The starting design was an 86-residue minibinder that lay against a bacterial PepSY domain-containing protein, touching it with three helices and the nearby loops. All structures and binding effects described here are model predictions, and experiments might show something different.

Target sequence: MPLRPALLATLLAIAVNGALADSALAISKEDALGIALENARVPRADARNIRIQANEEGGEPVWSVEFDTHYGDYDFSVSRGNGRILDADYEVDDEWVQRKPSRLVTSSTVREIVQGRVPGARASDIRVVREDERYEGHLFHHDIKYEFEVDARTGIITDWNADLRR

Starting binder sequence: MSERLLDSLIEALEALDEGLPDVSEERRKELAAYVLAARQQGLEVELDGDSLEVRAPDGKWYEIANADGDDDSALPEVLRLERRRR

A model of the two together, with the target as the first chain:
Amino acid sequence: MPLRPALLATLLAIAVNGALADSALAISKEDALGIALENARVPRADARNIRIQANEEGGEPVWSVEFDTHYGDYDFSVSRGNGRILDADYEVDDEWVQRKPSRLVTSSTVREIVQGRVPGARASDIRVVREDERYEGHLFHHDIKYEFEVDARTGIITDWNADLRR
Amino acid sequence: MSERLLDSLIEALEALDEGLPDVSEERRKELAAYVLAARQQGLEVELDGDSLEVRAPDGKWYEIANADGDDDSALPEVLRLERRRR
Repeated sequence: MPLRPALLATLLAIAVNGALADSALAISKEDALGIALENARVPRADARNIRIQANEEGGEPVWSVEFDTHYGDYDFSVSRGNGRILDADYEVDDEWVQRKPSRLVTSSTVREIVQGRVPGARASDIRVVREDERYEGHLFHHDIKYEFEVDARTGIITDWNADLRR
Repeated sequence: MSERLLDSLIEALEALDEGLPDVSEERRKELAAYVLAARQQGLEVELDGDSLEVRAPDGKWYEIANADGDDDSALPEVLRLERRRR
């Protein structure tokens, strides 16, 4: 009997301290927005209609970050524990993609553009195929599948999808 | 002001409206698309007269578009230079 009350009090104190420590390391809504904007290469001044809500991806707490710009629509899920992007879906409207004849970026350049959006990815793991004036492709990095389309004339990522896979 | 850095699409549209009023709205939008392309790659972009220029990693400025509609853009070459930067 006496040992149980002391044990319960100790466990309660540890749980409270652990929760406070975890809360101090949590990613804020503002942090999540900054992470999404930086990943998409969207200046803060271009972002409009920002909505940030608590959500879950694969059992992990996230900030669901949604916004638009004059040129696209953006949707991210950013881990509240460490700021990792677990899900993403954005696109750039066709009218902001150059349609006139132009020199084309190389597939090597496309791999580097995509690699810059996926920290730690190796260029050799990035599959790229050219379809006319568009590059399409994918990569797997850790537990996330990325799919993309890149305009061959400008290097603009016109479609981006990241999906947590287990 | 002969030179203007463009940090966002909104700034680009404003600068093009002010600096190139005789150019069609369609052409100004096409020029703004080059600003979007360059900024998405992290390049400094400047409107200098009727010319859009980007600063390459070698510190030099390259014209990537102009008001006259010749769109043989140097942007792919500038992106190639960025890959070789040390």

On the binder's first helix, L9, I10 and L13 met a patch formed by target H70, Y71 and W96, and backbone hydrogen bonds tied this segment to target D46. The second helix ran across the site, from salt bridges with target E95 and K100 at one end to contacts with target I113 and the T154 to I156 loop at the other. A binder loop containing D71, D72 and S73 engaged target K100 and R103. The third helix then continued along target R103 to V105, T154, T109 and E112. Each mutant was made from the best design so far, called the current lead, and compared with it.

The first replacement, Q41->H, was expected to strengthen the complex with the target. In the binder's second helix, Q41 had rested against target I113 and hydrogen-bonded to the backbone of G155. Histidine kept the I113 contact, lay against G155 and formed a hydrogen bond to the backbone of T154 instead. A flat ring with polar nitrogens can both cover a surface and satisfy an exposed backbone group, which probably suited this loop. The gain came despite lost contacts between binder S8, I10 and L36 and target P43, D46 and I156, respectively. This mutant became the current lead.

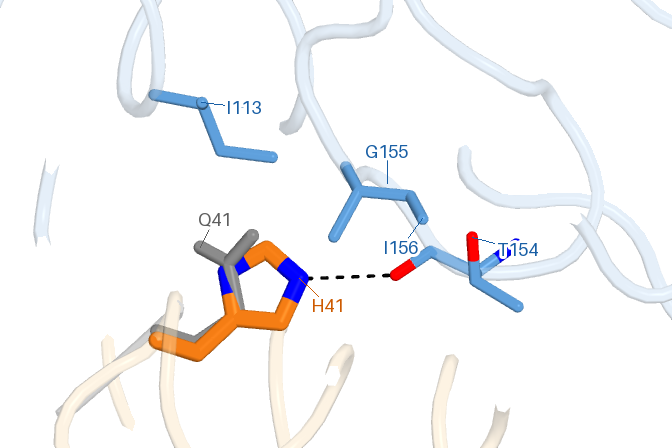
Q41->H beside target I113, T154, G155 and I156, with the old side chain in gray, the new one in orange and target residues in blue. In every panel, a dashed line is a polar contact in that particular model; the text goes by what most predictions agree on, which may be fewer bonds.

S8->N left the design an equally good binder in the prediction. Serine, in the loop just before the binder's first helix, had only grazed target A45 and D46. Asparagine made fuller contact with A45 but gained no hydrogen bond. Exchanging one small polar residue for another at this edge apparently mattered little, and the lead kept serine.

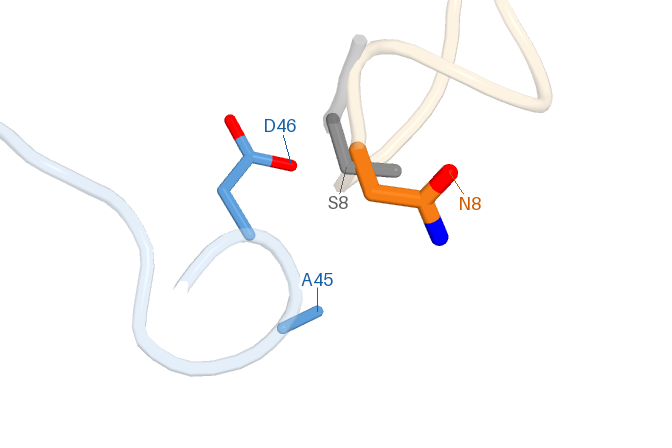
S8->N with target A45 and D46.

For L36->F, the computed verdict was improved binding. From the binder's second helix, leucine had contacted target Y71, whereas phenylalanine reached Y71, V92 and W96 together. The larger ring seems to have filled this aromatic, hydrophobic patch more completely. Elsewhere, binder Q40 gained a hydrogen bond to the backbone of target R41, and binder H41 came against target I156. Binder K29 lost its contact and salt bridge with target E95, and binder R83 lost its salt bridge with target E112, but the balance was still favorable. F36 joined H41 in the current lead.

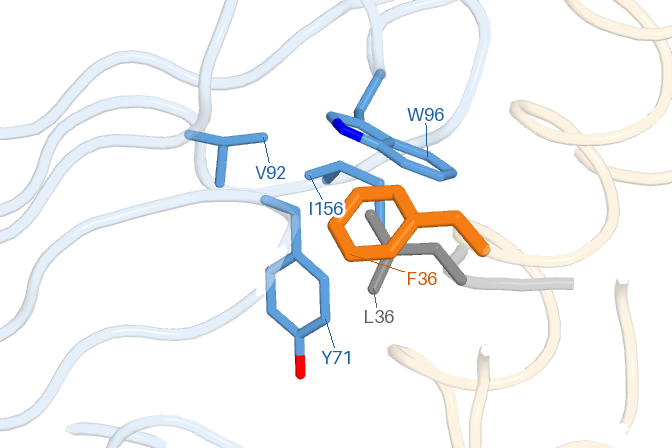
L36->F with target Y71, V92, W96 and I156.

Predicted binding after A74->S was far worse than that of the current lead. In the binder's third helix, both alanine and serine merely brushed target R103, so the local contacts did not explain the drop. The changes appeared farther away: binder L9 lost its hold on target D46 and Y71, and binder I10 left target H70, while binder L5 and R83 gained contacts with target Y71 and I113. Serine favors helices less than alanine does, and it may have disturbed how the binder sat as a whole. Alanine stayed.

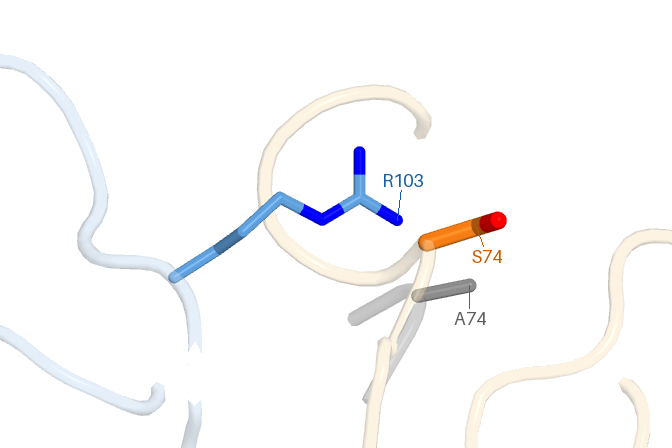
A74->S near target R103.

E77->D was neutral for modelled binding. Glutamate, also in the binder's third helix, had made no lasting contact with the target. The shorter aspartate formed a salt bridge with target R103, but binder D72 lost its backbone hydrogen bond to that same arginine. One interaction may simply have offset the other, a reminder that a new salt bridge need not be a net gain. The replacement was not carried forward.

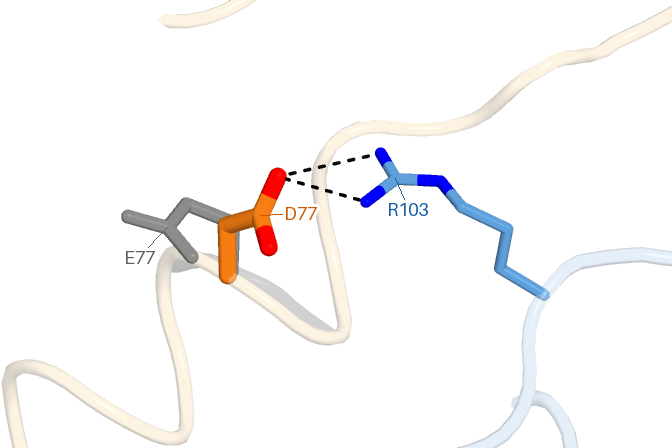
E77->D with target R103.

Y34->A was expected to weaken the complex. Tyrosine on the binder's second helix had lain against target Q98, while alanine only skimmed R99. Binder E30 also lost its salt bridge with target K100, and binder A33 lost contact with target W96. A new backbone hydrogen bond between binder I64 and target R99 did not make up the difference. The large ring probably supplied contact surface and helped seat the neighboring part of the helix, so the lead retained it.

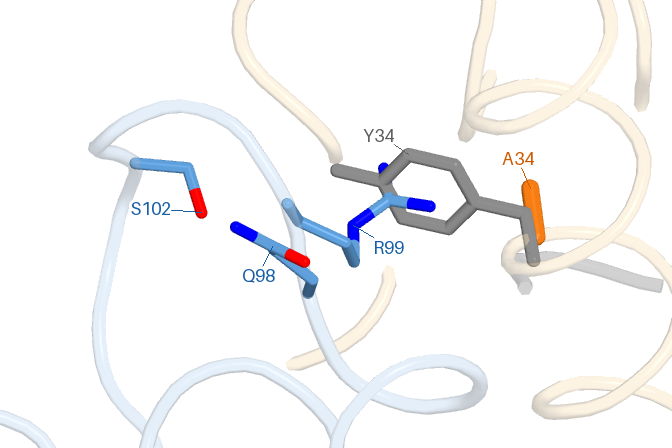
Y34->A with target Q98, R99 and S102.

R39->Q made the design a weaker binder, according to the prediction. In the current lead, this arginine on the second helix formed a salt bridge with target D46. Glutamine, which is shorter and uncharged, held no persistent contact with the target. Although binder R83 regained its salt bridge with target E112, the result suggested that a positive charge within reach of D46 was worth more. The mutant was set aside.

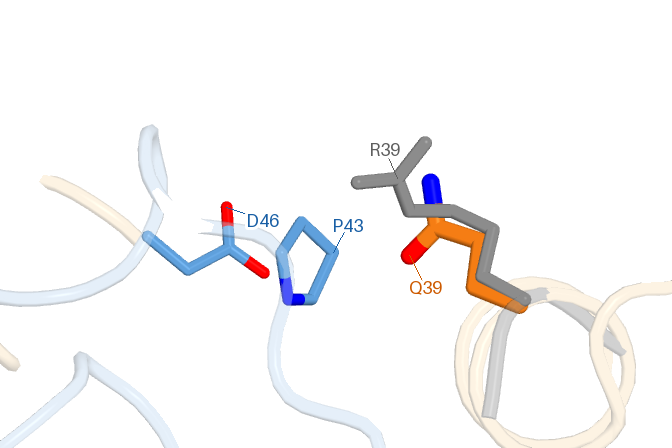
R39->Q with target P43 and D46.

The computed verdict on R39->G, at the same position, was sharply reduced binding. The salt bridge with target D46 disappeared again, and this time binder L13 also lost target W96, while binder Q40 and H41 both lost target I156. Both replacements removed the charge, but glycine additionally makes a helix more flexible. That could explain why it cost more than glutamine and why the losses spread to other residues. R39 remained in the lead.

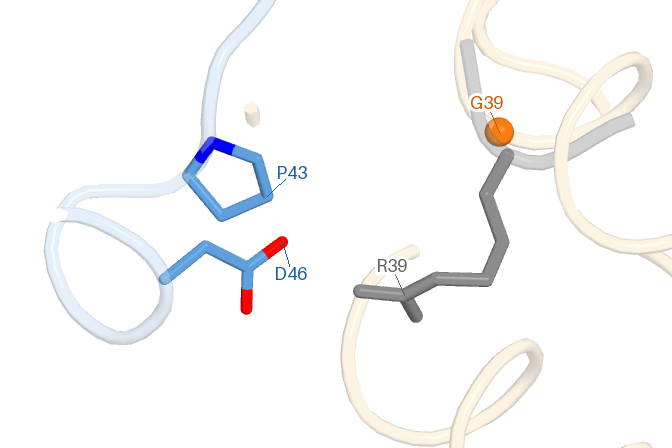
R39->G with target P43 and D46.

After K29->Q, predicted binding was better than that of the current lead. This lysine on the binder's second helix had paired with target E95 in the starting design, but had been without a stable partner since F36 was introduced. Glutamine hydrogen-bonded to the backbone of E95, and binder A32 gained contact with target W96. A neutral amide seems to have served better than a charge that was no longer paired, showing how the value of a residue can depend on earlier changes. The new lead carried Q29, F36 and H41.

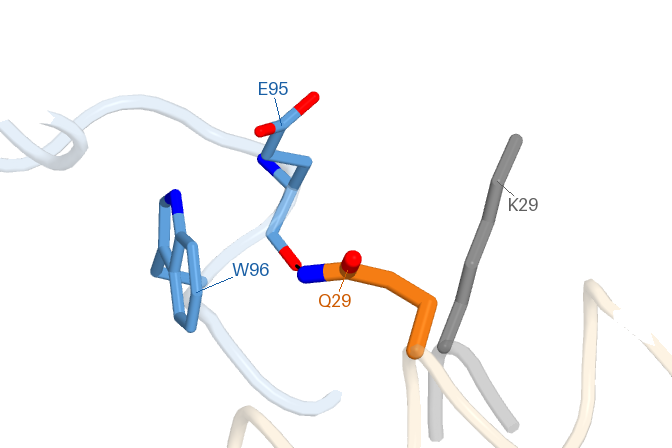
K29->Q with target E95 and W96.

L9->D was strongly unfavorable for modelled binding. Leucine in the binder's first helix had nestled against target Y71 and W96, with a backbone hydrogen bond to target D46. Aspartate kept only the Y71 contact and brought its negative charge close to that of D46. The likely penalty was twofold: hydrophobic contact was lost, and like charges were pushed together. Leucine was kept.

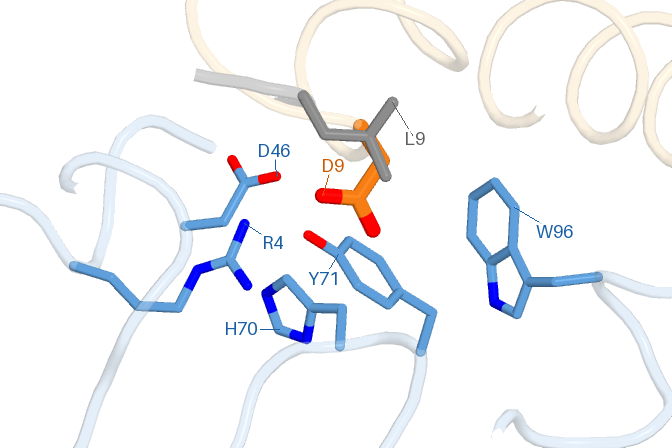
L9->D with target R4, D46, H70, Y71 and W96.

H41->S was expected to weaken the complex greatly. The binder's histidine had hydrogen-bonded to the backbone of target T154 and covered G155 and I156. The serine mutant could not be placed reliably on the target, so its contacts were unknown. Taken with the original glutamine, the result suggested that this position needed enough length to reach the target loop, with histidine fitting best of the three. The lead was unchanged.

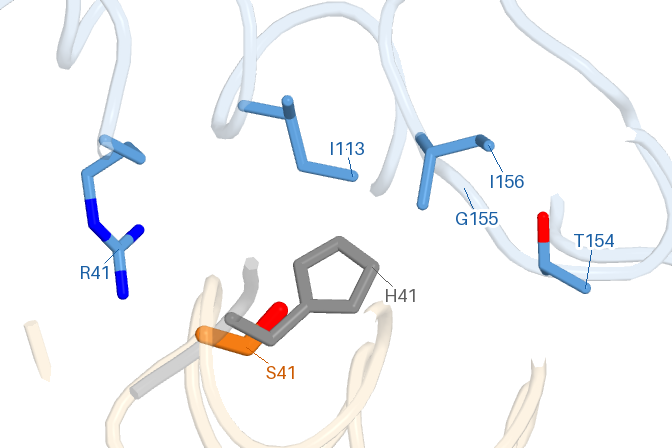
H41->S, laid onto the earlier design's pose, with target R41, I113, T154, G155 and I156.

L79->A left the design a much weaker binder in the prediction. Leucine in the binder's third helix had made only light contact with target V105, T109, T154 and G155, yet the alanine mutant had no well-defined position on the target. Such glancing contacts hardly accounted for so large an effect. Leucine may have filled space among these residues or supported the binder's own fold, and it was retained.

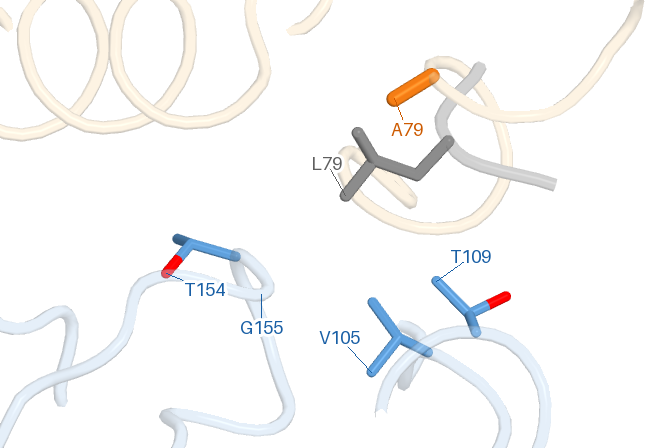
L79->A, laid onto the earlier design's pose, with target V105, T109, T154 and G155.

For L75->M, the computed verdict was a large loss of binding. Leucine, on the same binder helix, had sat against target T154, and with methionine the arrangement of the complex became uncertain. Both residues are hydrophobic, so greasiness alone was evidently not enough. The branched shape of leucine may have fitted where a longer, more flexible chain did not, though no reliable new contacts were available to confirm this. The lead kept L75.

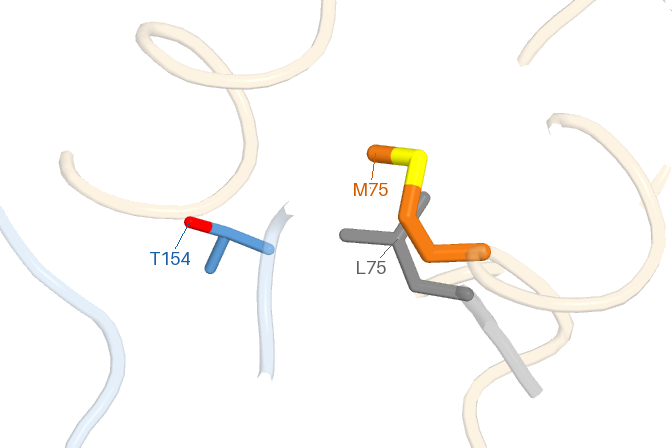
L75->M with target T154.

Predicted binding after I10->M was on par with that of the current lead. Isoleucine in the binder's first helix had leaned on target H70, and methionine did the same. Unlike position 75, this site seemed to accept a different hydrophobic shape as long as the contact survived. With no clear gain, isoleucine stayed.

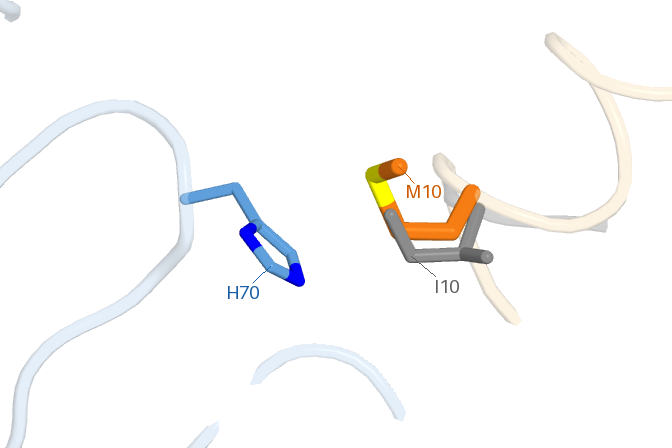
I10->M with target H70.

G69->Y was highly unfavorable for modelled binding. Glycine, in the binder loop leading to the third helix, had scarcely touched target K100, and the tyrosine mutant yielded no trustworthy placement on the target. The lost contact was too slight to explain this. Glycine permits backbone angles that other residues resist, so tyrosine may have distorted the loop that presented binder D71, D72 and S73 to the target. The replacement was not adopted.

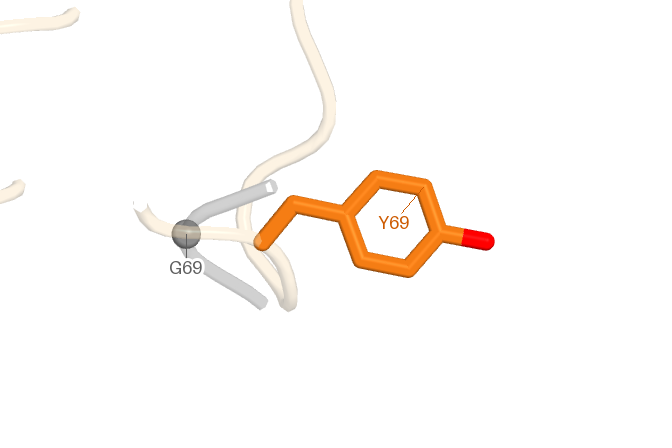
G69->Y, laid onto the earlier design's pose, with no target residue close enough to be drawn.

The best design overall combined K29->Q + L36->F + Q41->H, all on the second helix. It was predicted to bind far better than the starting design, and its interface was modelled with confidence.

Final binder sequence: MSERLLDSLIEALEALDEGLPDVSEERRQELAAYVFAARQHGLEVELDGDSLEVRAPDGKWYEIANADGDDDSALPEVLRLERRRR

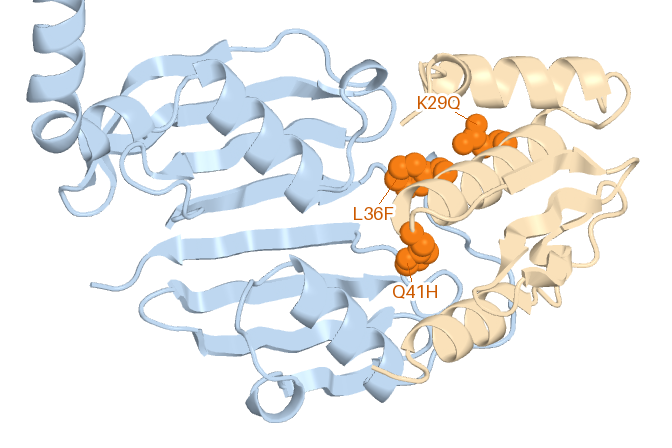
The whole final complex, with the target in pale blue, the binder in pale orange and the side chains that differ from the start as orange spheres.

For this target, the predictions favored hydrophobic coverage of the patch formed by target Y71, V92 and W96, with an aromatic ring at binder position 36 and leucine at position 9. Beside that patch, they favored side chains that hydrogen-bond to the target's backbone: histidine at binder position 41 for the T154 to I156 loop, and glutamine at position 29 for E95. They also favored a large ring at binder position 34 against target Q98, and arginine at position 39 near target D46, although that salt bridge was not a steady feature of the final model. Along the binder's third helix, they supported keeping A74, L75 and L79, with G69 in the preceding loop, whose D72 and S73 held target R103.

Binder positions 8, 10 and 77 tolerated conservative replacements without a predicted benefit. The changes to avoid were a negative charge at position 9 near target D46, small side chains at positions 34, 39, 41 and 79, loss of the charge at 39, and a bulky residue at 69. Even the mild-looking serine at 74 and methionine at 75 were predicted to be very costly, so neither chemical similarity nor light contact with the target made a position safe to change.